# Side-chain substitutions in a minibinder designed against PemK

The target was the growth inhibitor PemK from Streptomyces.

Target sequence: MAVRRWDASRGGPRLAGAAHRPAPGEIWLAMVPLREDPARQLRHYCVVLAVHPGHAEVAQITTKDKDGRADHIRIPNDGWDKASGRAHWVEFGRTPRLVDYGMFLRSRPQGRCPAPVWRQLSRQVG

Starting minibinder sequence: MPAPSSSYSPSDRAALIARVRRELRRAGGDYMRLFGEVDSASDWDALVLLQRVMAAADRRDDDQ

Modelled complex:
Amino acid sequence: MAVRRWDASRGGPRLAGAAHRPAPGEIWLAMVPLREDPARQLRHYCVVLAVHPGHAEVAQITTKDKDGRADHIRIPNDGWDKASGRAHWVEFGRTPRLVDYGMFLRSRPQGRCPAPVWRQLSRQVG
Amino acid sequence: MPAPSSSYSPSDRAALIARVRRELRRAGGDYMRLFGEVDSASDWDALVLLQRVMAAADRRDDDQ
Repeated sequence: MAVRRWDASRGGPRLAGAAHRPAPGEIWLAMVPLREDPARQLRHYCVVLAVHPGHAEVAQITTKDKDGRADHIRIPNDGWDKASGRAHWVEFGRTPRLVDYGMFLRSRPQGRCPAPVWRQLSRQVG
Repeated sequence: MPAPSSSYSPSDRAALIARVRRELRRAGGDYMRLFGEVDSASDWDALVLLQRVMAAADRRDDDQ
């Protein structure tokens, strides 16, 4: 049987306590669904755009060069990605990705979206 | 025996299902075949379906 990844009581991630729920403007490390196949996820940093019961709407962050692309904006790494010295871009102007709270890989946010970037992102959400 | 079910809020689930159905109707076509199956979907499957339907709406914008 191939559908056991939601068995939080048996093999799912154990919550690291009731530390934090994701909140708008925070940067988290998460398993983020692919648009072309949302049953598949890849590990990405992401900016939380909005929160709902059970899941968050996020904008994915990538280190793939997106300079000049209308659907991405440059985002400074103020220490939230300690493993990479590369430039980062966050999705902009596209349908947000939906990330179940069980797919967040840390118990705490890794940082906060810098204010100039957050102002752009939050306007698109409304 | 413990209660392993972790369903927290029927109203939150109902709101998710209503959103899925709204997006299925907007997408139309083959997505309408899933309208009846949504009620029995797990929260995970409903969220995956919602993401898939919303991504289909964005494909119109990817026709570059």

All structures and binding outcomes described here are predictions, with no affinity measurements behind them.

## The amino-terminal loop and the contacts of helices 1 and 3

The first variant carried Ser7→Asn in the binder's amino-terminal loop, where serine made no steady contact with PemK. Predicted binding was essentially unchanged. The variant could not be placed on the target with confidence, and the starting design remained the template, the best design so far and the basis for the next variant.

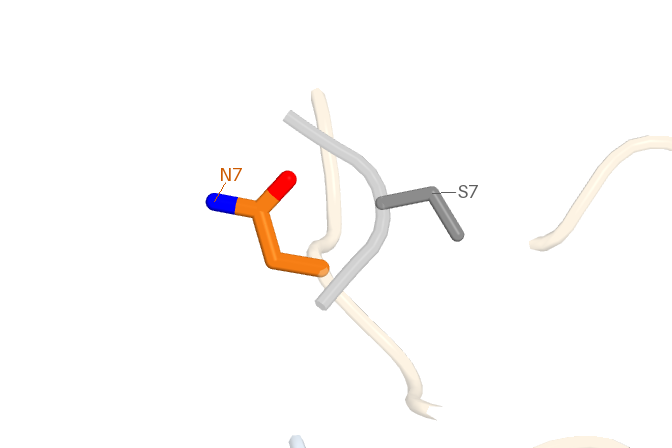
Ser7→Asn in a superposition, with the old side chain gray and the new one orange; target residues, blue in the close-ups, are too distant to appear here. Throughout, dashed lines are the polar contacts of just the one model drawn; the description keeps to bonds found in a majority of the models.

Leu50→Phe enlarged a residue of binder helix 3 that rested against Leu98, on a strand of the target. The modelled interaction became weaker, and the substitution was dropped. No reliable pose emerged, but a rigid aromatic ring may fit this hydrophobic contact less well than leucine does.

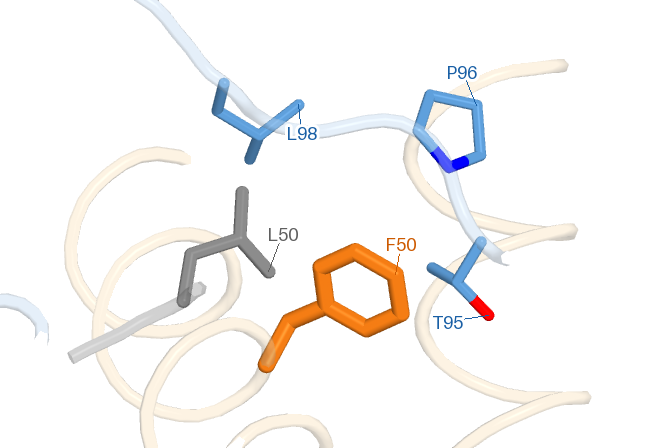
Leu50→Phe beside target Thr95, Pro96 and Leu98.

In Arg19→Tyr + Arg59→Leu + Asp62→Leu, only Arg19, on binder helix 1, had a steady partner, forming a salt bridge with target Glu57. Predicted binding was reduced and the template was kept. The variant's placement was uncertain. Tyrosine cannot supply the positive charge for that bridge, although the two new leucines may also have contributed.

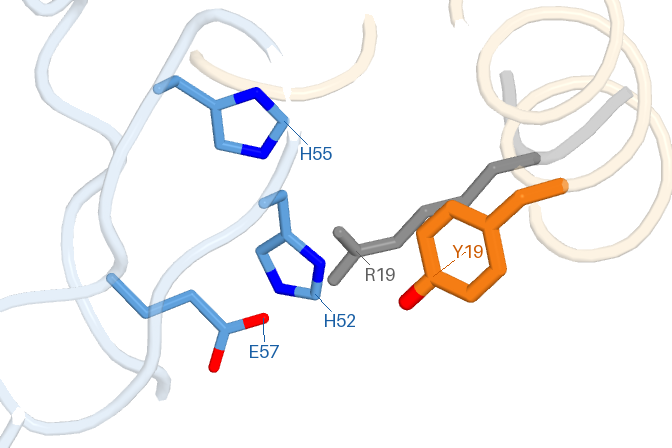
Arg19→Tyr, superposed near target His52, His55 and Glu57.

The next variant combined Tyr8→His + Leu47→Met + Asp58→Glu + Asp62→Ala. Binder Tyr8 and Asp62 had no steady contacts, while Leu47 lay against target His55, Leu98 and Asp100. Binder Asp58 paired with target Arg35 and packed against Thr95, hydrogen bonding to its side chain and backbone. The modelled interface improved, and this variant became the template.

In a shifted pose, Glu58 kept the Thr95 interactions and formed its salt bridge with target Arg94, against which it also packed. Met47 lay on His55 and Leu98, His8 grazed Asp100, and Ala62 remained free. Binder Asp12 gained target Gly54 and Ala15 gained Pro53, while Trp44 exchanged Met103 for Ala39. The longer reach of glutamate plausibly suited this basic loop, but no single substitution could be credited.

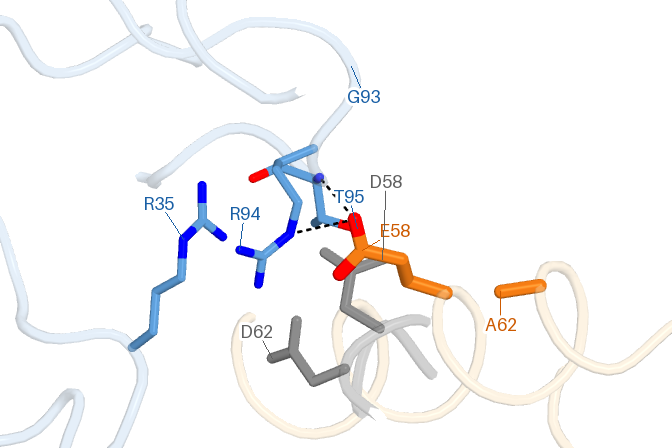
Asp58→Glu + Asp62→Ala with target Arg35, Gly93, Arg94 and Thr95.

## Helix 1, the His52–Glu57 segment and the target's loops

Leu16→Phe altered a helix 1 residue that only brushed target His55. Predicted binding fell sharply, and the template was retained. The complex had no dependable pose, and so light a contact does not explain the loss. The ring may have crowded His55 or disturbed the binder's own packing.

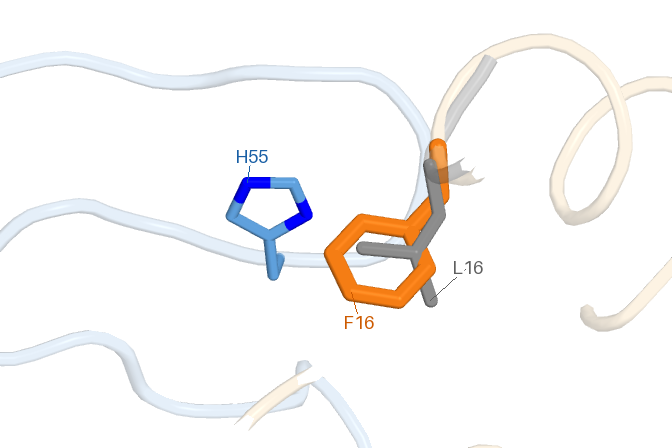
Leu16→Phe, superposed next to target His55.

Ser7→Arg + Arg19→Gln + Val48→Pro + Glu58→Lys changed the free Ser7 and three interface residues. In this template Arg19 packed against target His52 and hydrogen bonded to His52 and His55, besides pairing with Glu57. Binder Val48 rested on target Pro38 and Ala39, and Glu58 held Arg94 and Thr95. The modelled interface deteriorated severely, and the variant, which lacked a credible pose, was discarded. Likely causes included the lost charge at 19, a helix-breaking proline and a lysine facing arginine.

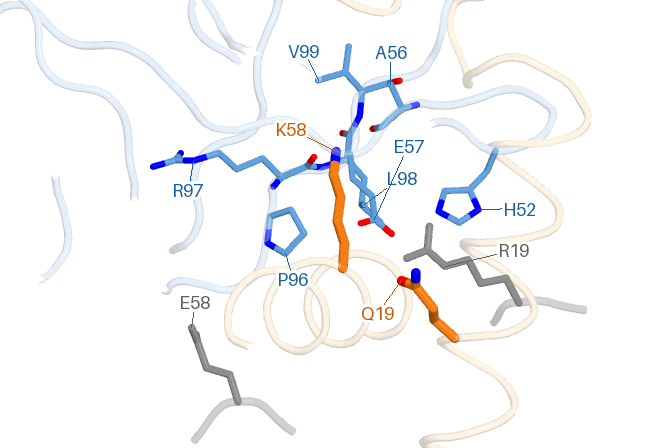
Arg19→Gln + Glu58→Lys in a superposition, with target residues including His52, Glu57, Arg97 and Leu98.

Pro2→Asp + Val48→Glu + Arg52→Glu introduced three acids. Binder Pro2 had no steady partner, Val48 covered target Pro38 and Ala39, and Arg52 lay on Pro38 while forming a salt bridge with Asp37. The modelled interaction was much weaker, so none was kept. The binding mode was unresolved, but glutamates at 48 and 52 would be expected to repel Asp37 and to suit its nonpolar neighbors poorly.

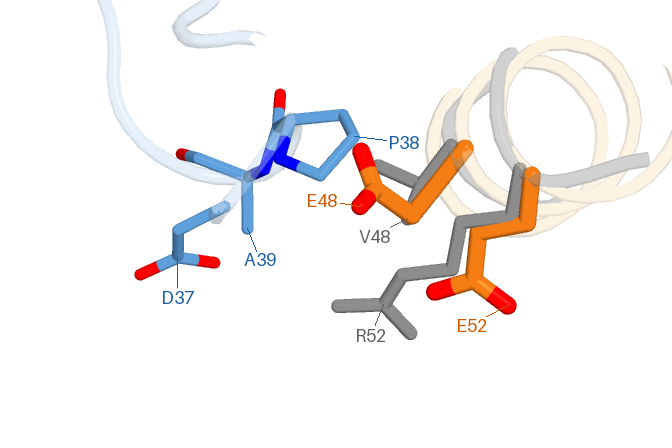
Val48→Glu + Arg52→Glu, superposed beside target Asp37, Pro38 and Ala39.

His8→Ser + Asp12→Arg + Arg19→His + Met47→Gln followed. Binder His8 had skimmed target Asp100, Asp12 had lain on Pro53 and Gly54, Arg19 had engaged His52, His55 and Glu57, and Met47 had covered His55 and Leu98. Predicted binding was greatly reduced, leaving the template in place. No trustworthy complex was obtained. Histidine probably could not replace arginine's reach and charge, and glutamine would have put a polar amide against Leu98, but the effects were inseparable.

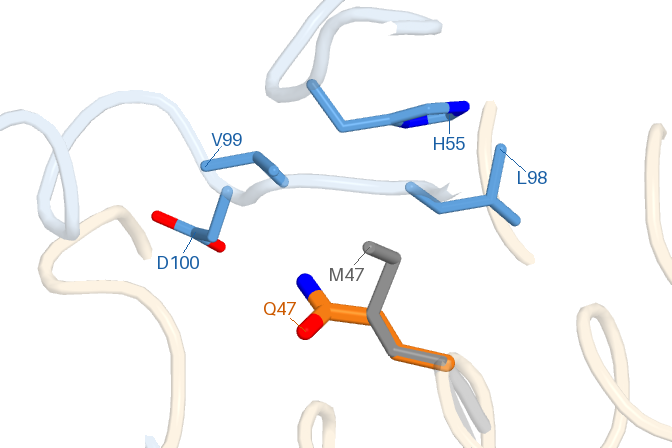
Met47→Gln, superposed near target His55, Leu98, Val99 and Asp100.

Arg19→Asn changed only the binder residue that linked target His52, His55 and Glu57. A large drop in predicted binding followed, and arginine was retained. Although the variant's position was uncertain, the loss could be assigned to this one substitution. Asparagine can donate hydrogen bonds, but it is neutral and probably too short to span these partners.

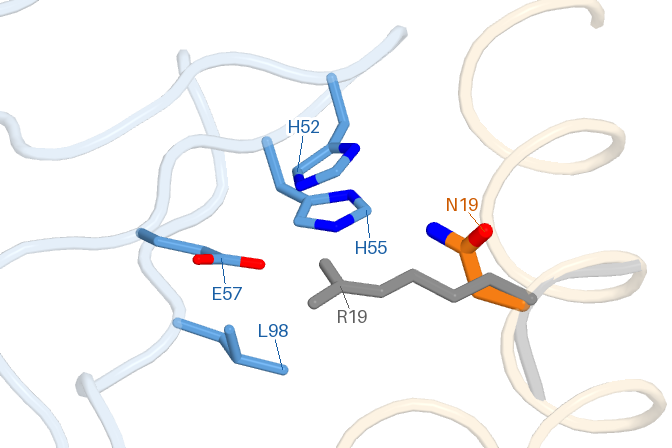
Arg19→Asn, superposed with target His52, His55, Glu57 and Leu98.

Pro10→Asp lay near the start of helix 1, where proline had no lasting target contact. The modelled interaction was about as strong as before, and the template stood. Aspartate likewise found no partner, although the pose shifted and binder Met47 picked up target Val99. The position appeared to contribute little to the interface.

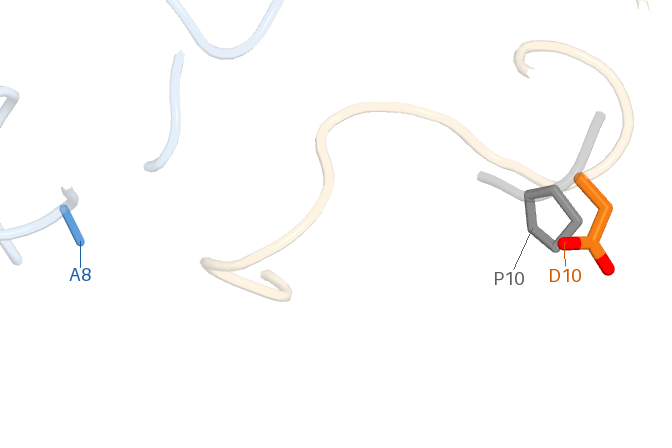
Pro10→Asp with target Ala8.

In Ser7→Asp + Asp12→Asn + Leu16→Gln + Ser42→Phe, neither binder serine had a steady contact, Asp12 sat against target Pro53 and Gly54, and Leu16 just reached His55. The modelled interface deteriorated markedly, and the set was abandoned. With no reliable pose, the contacts offered little explanation. Position 16 may need an aliphatic side chain, which would fit the phenylalanine result, but glutamine was not tested alone.

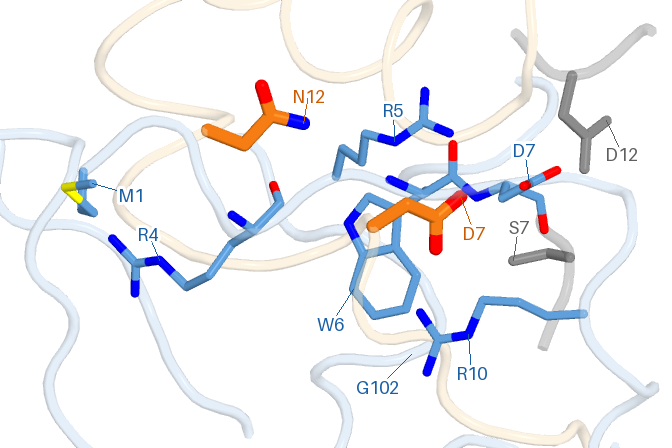
Asp12→Asn + Ser7→Asp in a superposition, with target residues including Arg4, Arg5, Trp6 and Arg10.

Arg19→Ser placed a small hydroxyl side chain where arginine had contacted target His52, His55 and Glu57. Predicted binding was strongly reduced, and the template was unaltered. The variant could not be positioned reliably. As with asparagine, polarity alone seemed insufficient without length and positive charge.

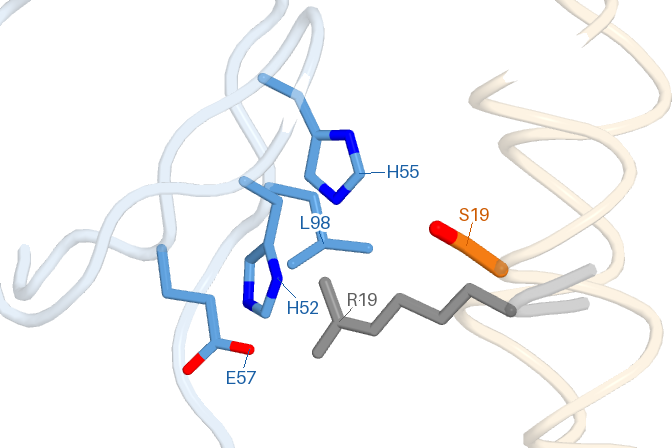
Arg19→Ser, superposed with target His52, His55, Glu57 and Leu98.

## The amino-terminal loop and the face of helix 3

Ser7→Asn was now applied to the current template, in which binder Ser7 still had no steady partner. Predicted binding improved, and the variant became the new template. The pose shifted, yet Asn7 made no steady contact either, so the contacts did not explain the gain. Since the same substitution had been neutral in the starting design, any benefit was presumably indirect and dependent on the surrounding sequence.

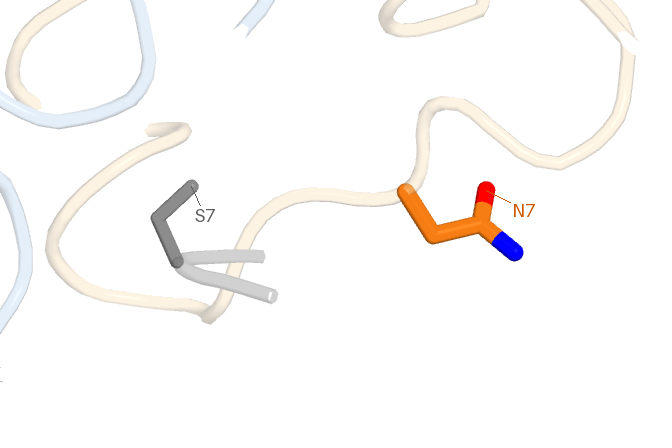
Ser7→Asn in a superposition, with no target residue near enough to be drawn.

Ala3→Gln + Arg19→Ile + Leu50→Phe + Glu58→His replaced the binder's free Ala3, together with Arg19 at the target's histidines and Glu57, Leu50 at Leu98, and Glu58 at Arg94 and Thr95. The modelled interaction became far weaker, and nothing was carried forward. The pose was poorly defined. Both salt bridges were presumably lost, and phenylalanine at 50 had already been unfavorable alone.

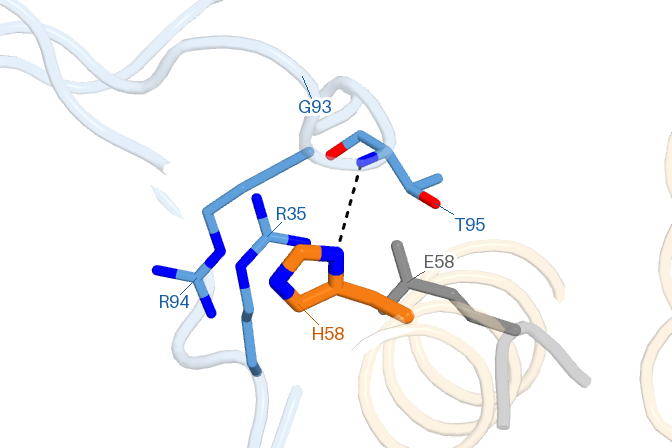
Glu58→His beside target Arg35, Gly93, Arg94 and Thr95.

Arg19→Ala + Met47→Ile + Leu50→Tyr + Glu58→Met again involved the binder's links to target Glu57, Leu98 and the Arg94–Thr95 loop, along with Met47, which now touched His55, Leu98 and Asp100. Predicted binding dropped steeply, and the template was kept. No convincing arrangement was found. Alanine and methionine could not reproduce the charge pairs, and tyrosine may have shared phenylalanine's poor fit. The effect of isoleucine remained unknown.

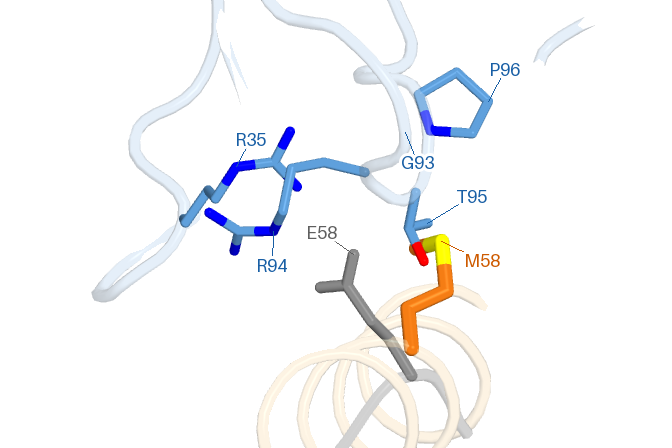
Glu58→Met, superposed near target Arg35, Arg94, Thr95 and Pro96.

The next variant was Asp12→Glu + Trp44→Gly + Ala55→Asp. Binder Asp12 had rested on target Pro53 and Gly54, and Trp44 on Ala39 and Gln41, while Ala55 had no steady contact in this template. The modelled interface improved greatly, and all three substitutions entered the template.

Glu12 kept the same partners, Gly44 had none, and Asp55 formed salt bridges with target Arg35 and Arg97. An acid between these arginines was the most evident explanation, although it was not tested separately. The tryptophan's packing was dispensable in this combination, but whether its removal helped could not be determined.

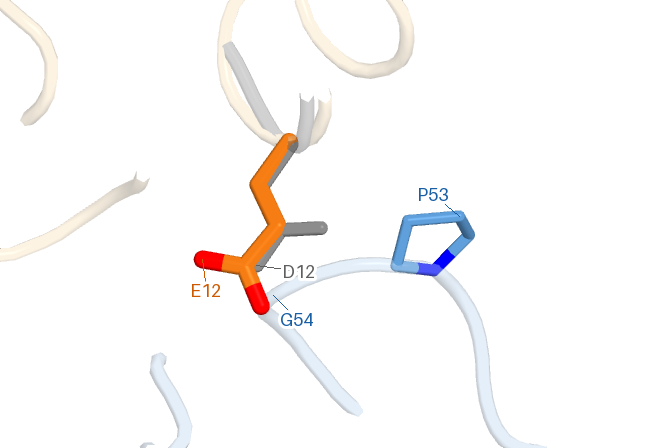
Asp12→Glu in a superposition, beside target Pro53 and Gly54.

## The Leu98 and Glu57 contacts

Pro4→Glu + Glu37→Lys + Leu50→Ala changed two binder residues without steady contacts, in the amino-terminal loop and helix 2, and shortened the leucine lying on target Leu98. Predicted binding was much reduced, and the variant was set aside. Its placement was unreliable. Alanine may have left a gap beside Leu98, suggesting that position 50 needs an intermediate size, though the other substitutions could have contributed.

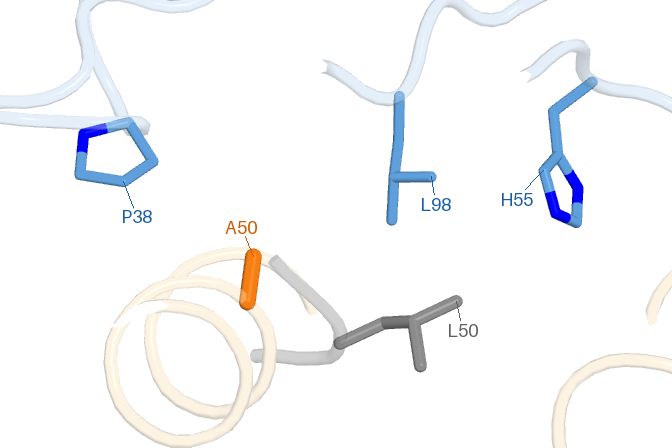
Leu50→Ala, superposed near target Pro38, His55 and Leu98.

In Pro4→Glu + Arg19→Phe + Val20→Ile, only binder Arg19 had steady target contacts, again with His52, His55 and Glu57. The modelled interaction weakened drastically, so the template was retained. No well-defined complex resulted. Suspicion fell on the phenylalanine, which offers neither charge nor side-chain hydrogen bond donors.

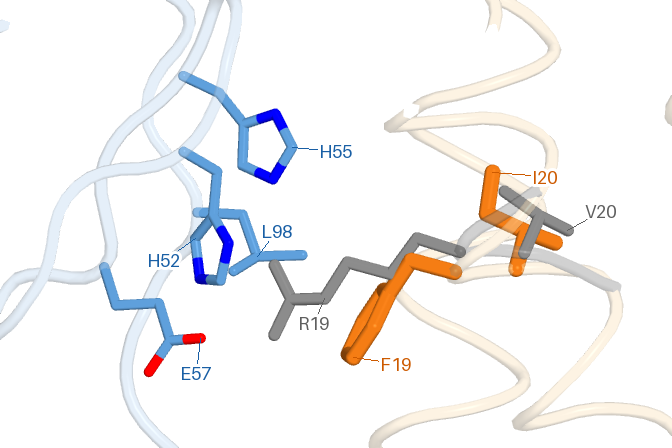
Arg19→Phe + Val20→Ile, superposed with target His52, His55, Glu57 and Leu98.

Arg19→Phe was then made alone, at the same site facing the target's histidines and Glu57. Predicted binding again declined severely, and the substitution was rejected. The pose remained uncertain, but this change was sufficient for a large loss. Any aromatic packing against the histidines apparently could not make up for arginine's polar interactions.

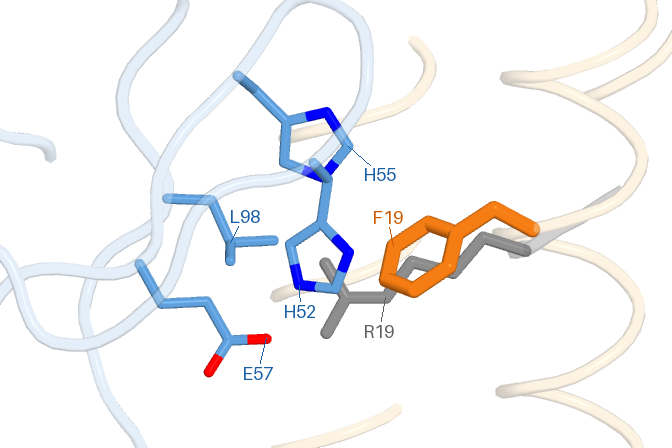
Arg19→Phe alone, superposed with target His52, His55, Glu57 and Leu98.

## The interface as a whole

The best design carried Ser7→Asn + Tyr8→His + Asp12→Glu + Trp44→Gly + Leu47→Met + Ala55→Asp + Asp58→Glu + Asp62→Ala. Its predicted binding was far better than that of the starting design, and its interface was modelled with confidence.

Final minibinder sequence: MPAPSSNHSPSERAALIARVRRELRRAGGDYMRLFGEVDSASDGDAMVLLQRVMDAAERRDADQ

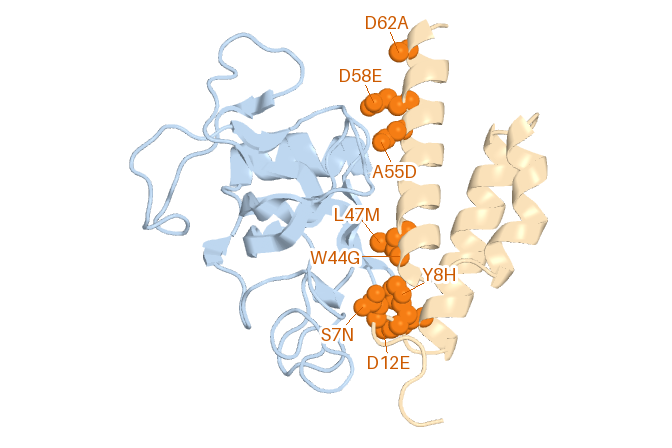
The final complex, with the target pale blue, the binder pale orange and side chains that differ from the start as orange spheres.

The predictions favored a binder with complementary charges around a hydrophobic center. The clearest requirement was arginine at binder position 19, pairing with target Glu57 and hydrogen bonding to His52 and His55. On helix 3, acids at 55 and 58 suited the target's basic patch, with Asp55 reaching Arg35 and Arg97, and Glu58 reaching Arg35, Arg94 and Thr95. Binder Arg52 supplied the opposite charge to target Asp37. The support for these helix 3 charges came from combined substitutions.

At the center, the favored design surrounded target Leu98 with aliphatic Met47, Leu50 and Met54, and placed Val48 on Pro38 and Ala39. Binder Gln51 hydrogen bonded to the backbone of target Pro96 and Leu98, although neither it nor Met54 was varied. At the edge, binder Glu12 and Ala15 lay on target Pro53, and His8 hydrogen bonded to Asp100 and the backbone of Gly54.

The predictions argued most directly against replacing Arg19 and against phenylalanine at 16 or 50. Less directly, they disfavored alanine at 50, glutamine at 47, proline at 48, acids at 48 and 52 near target Asp37, and loss of the negative charge at 58.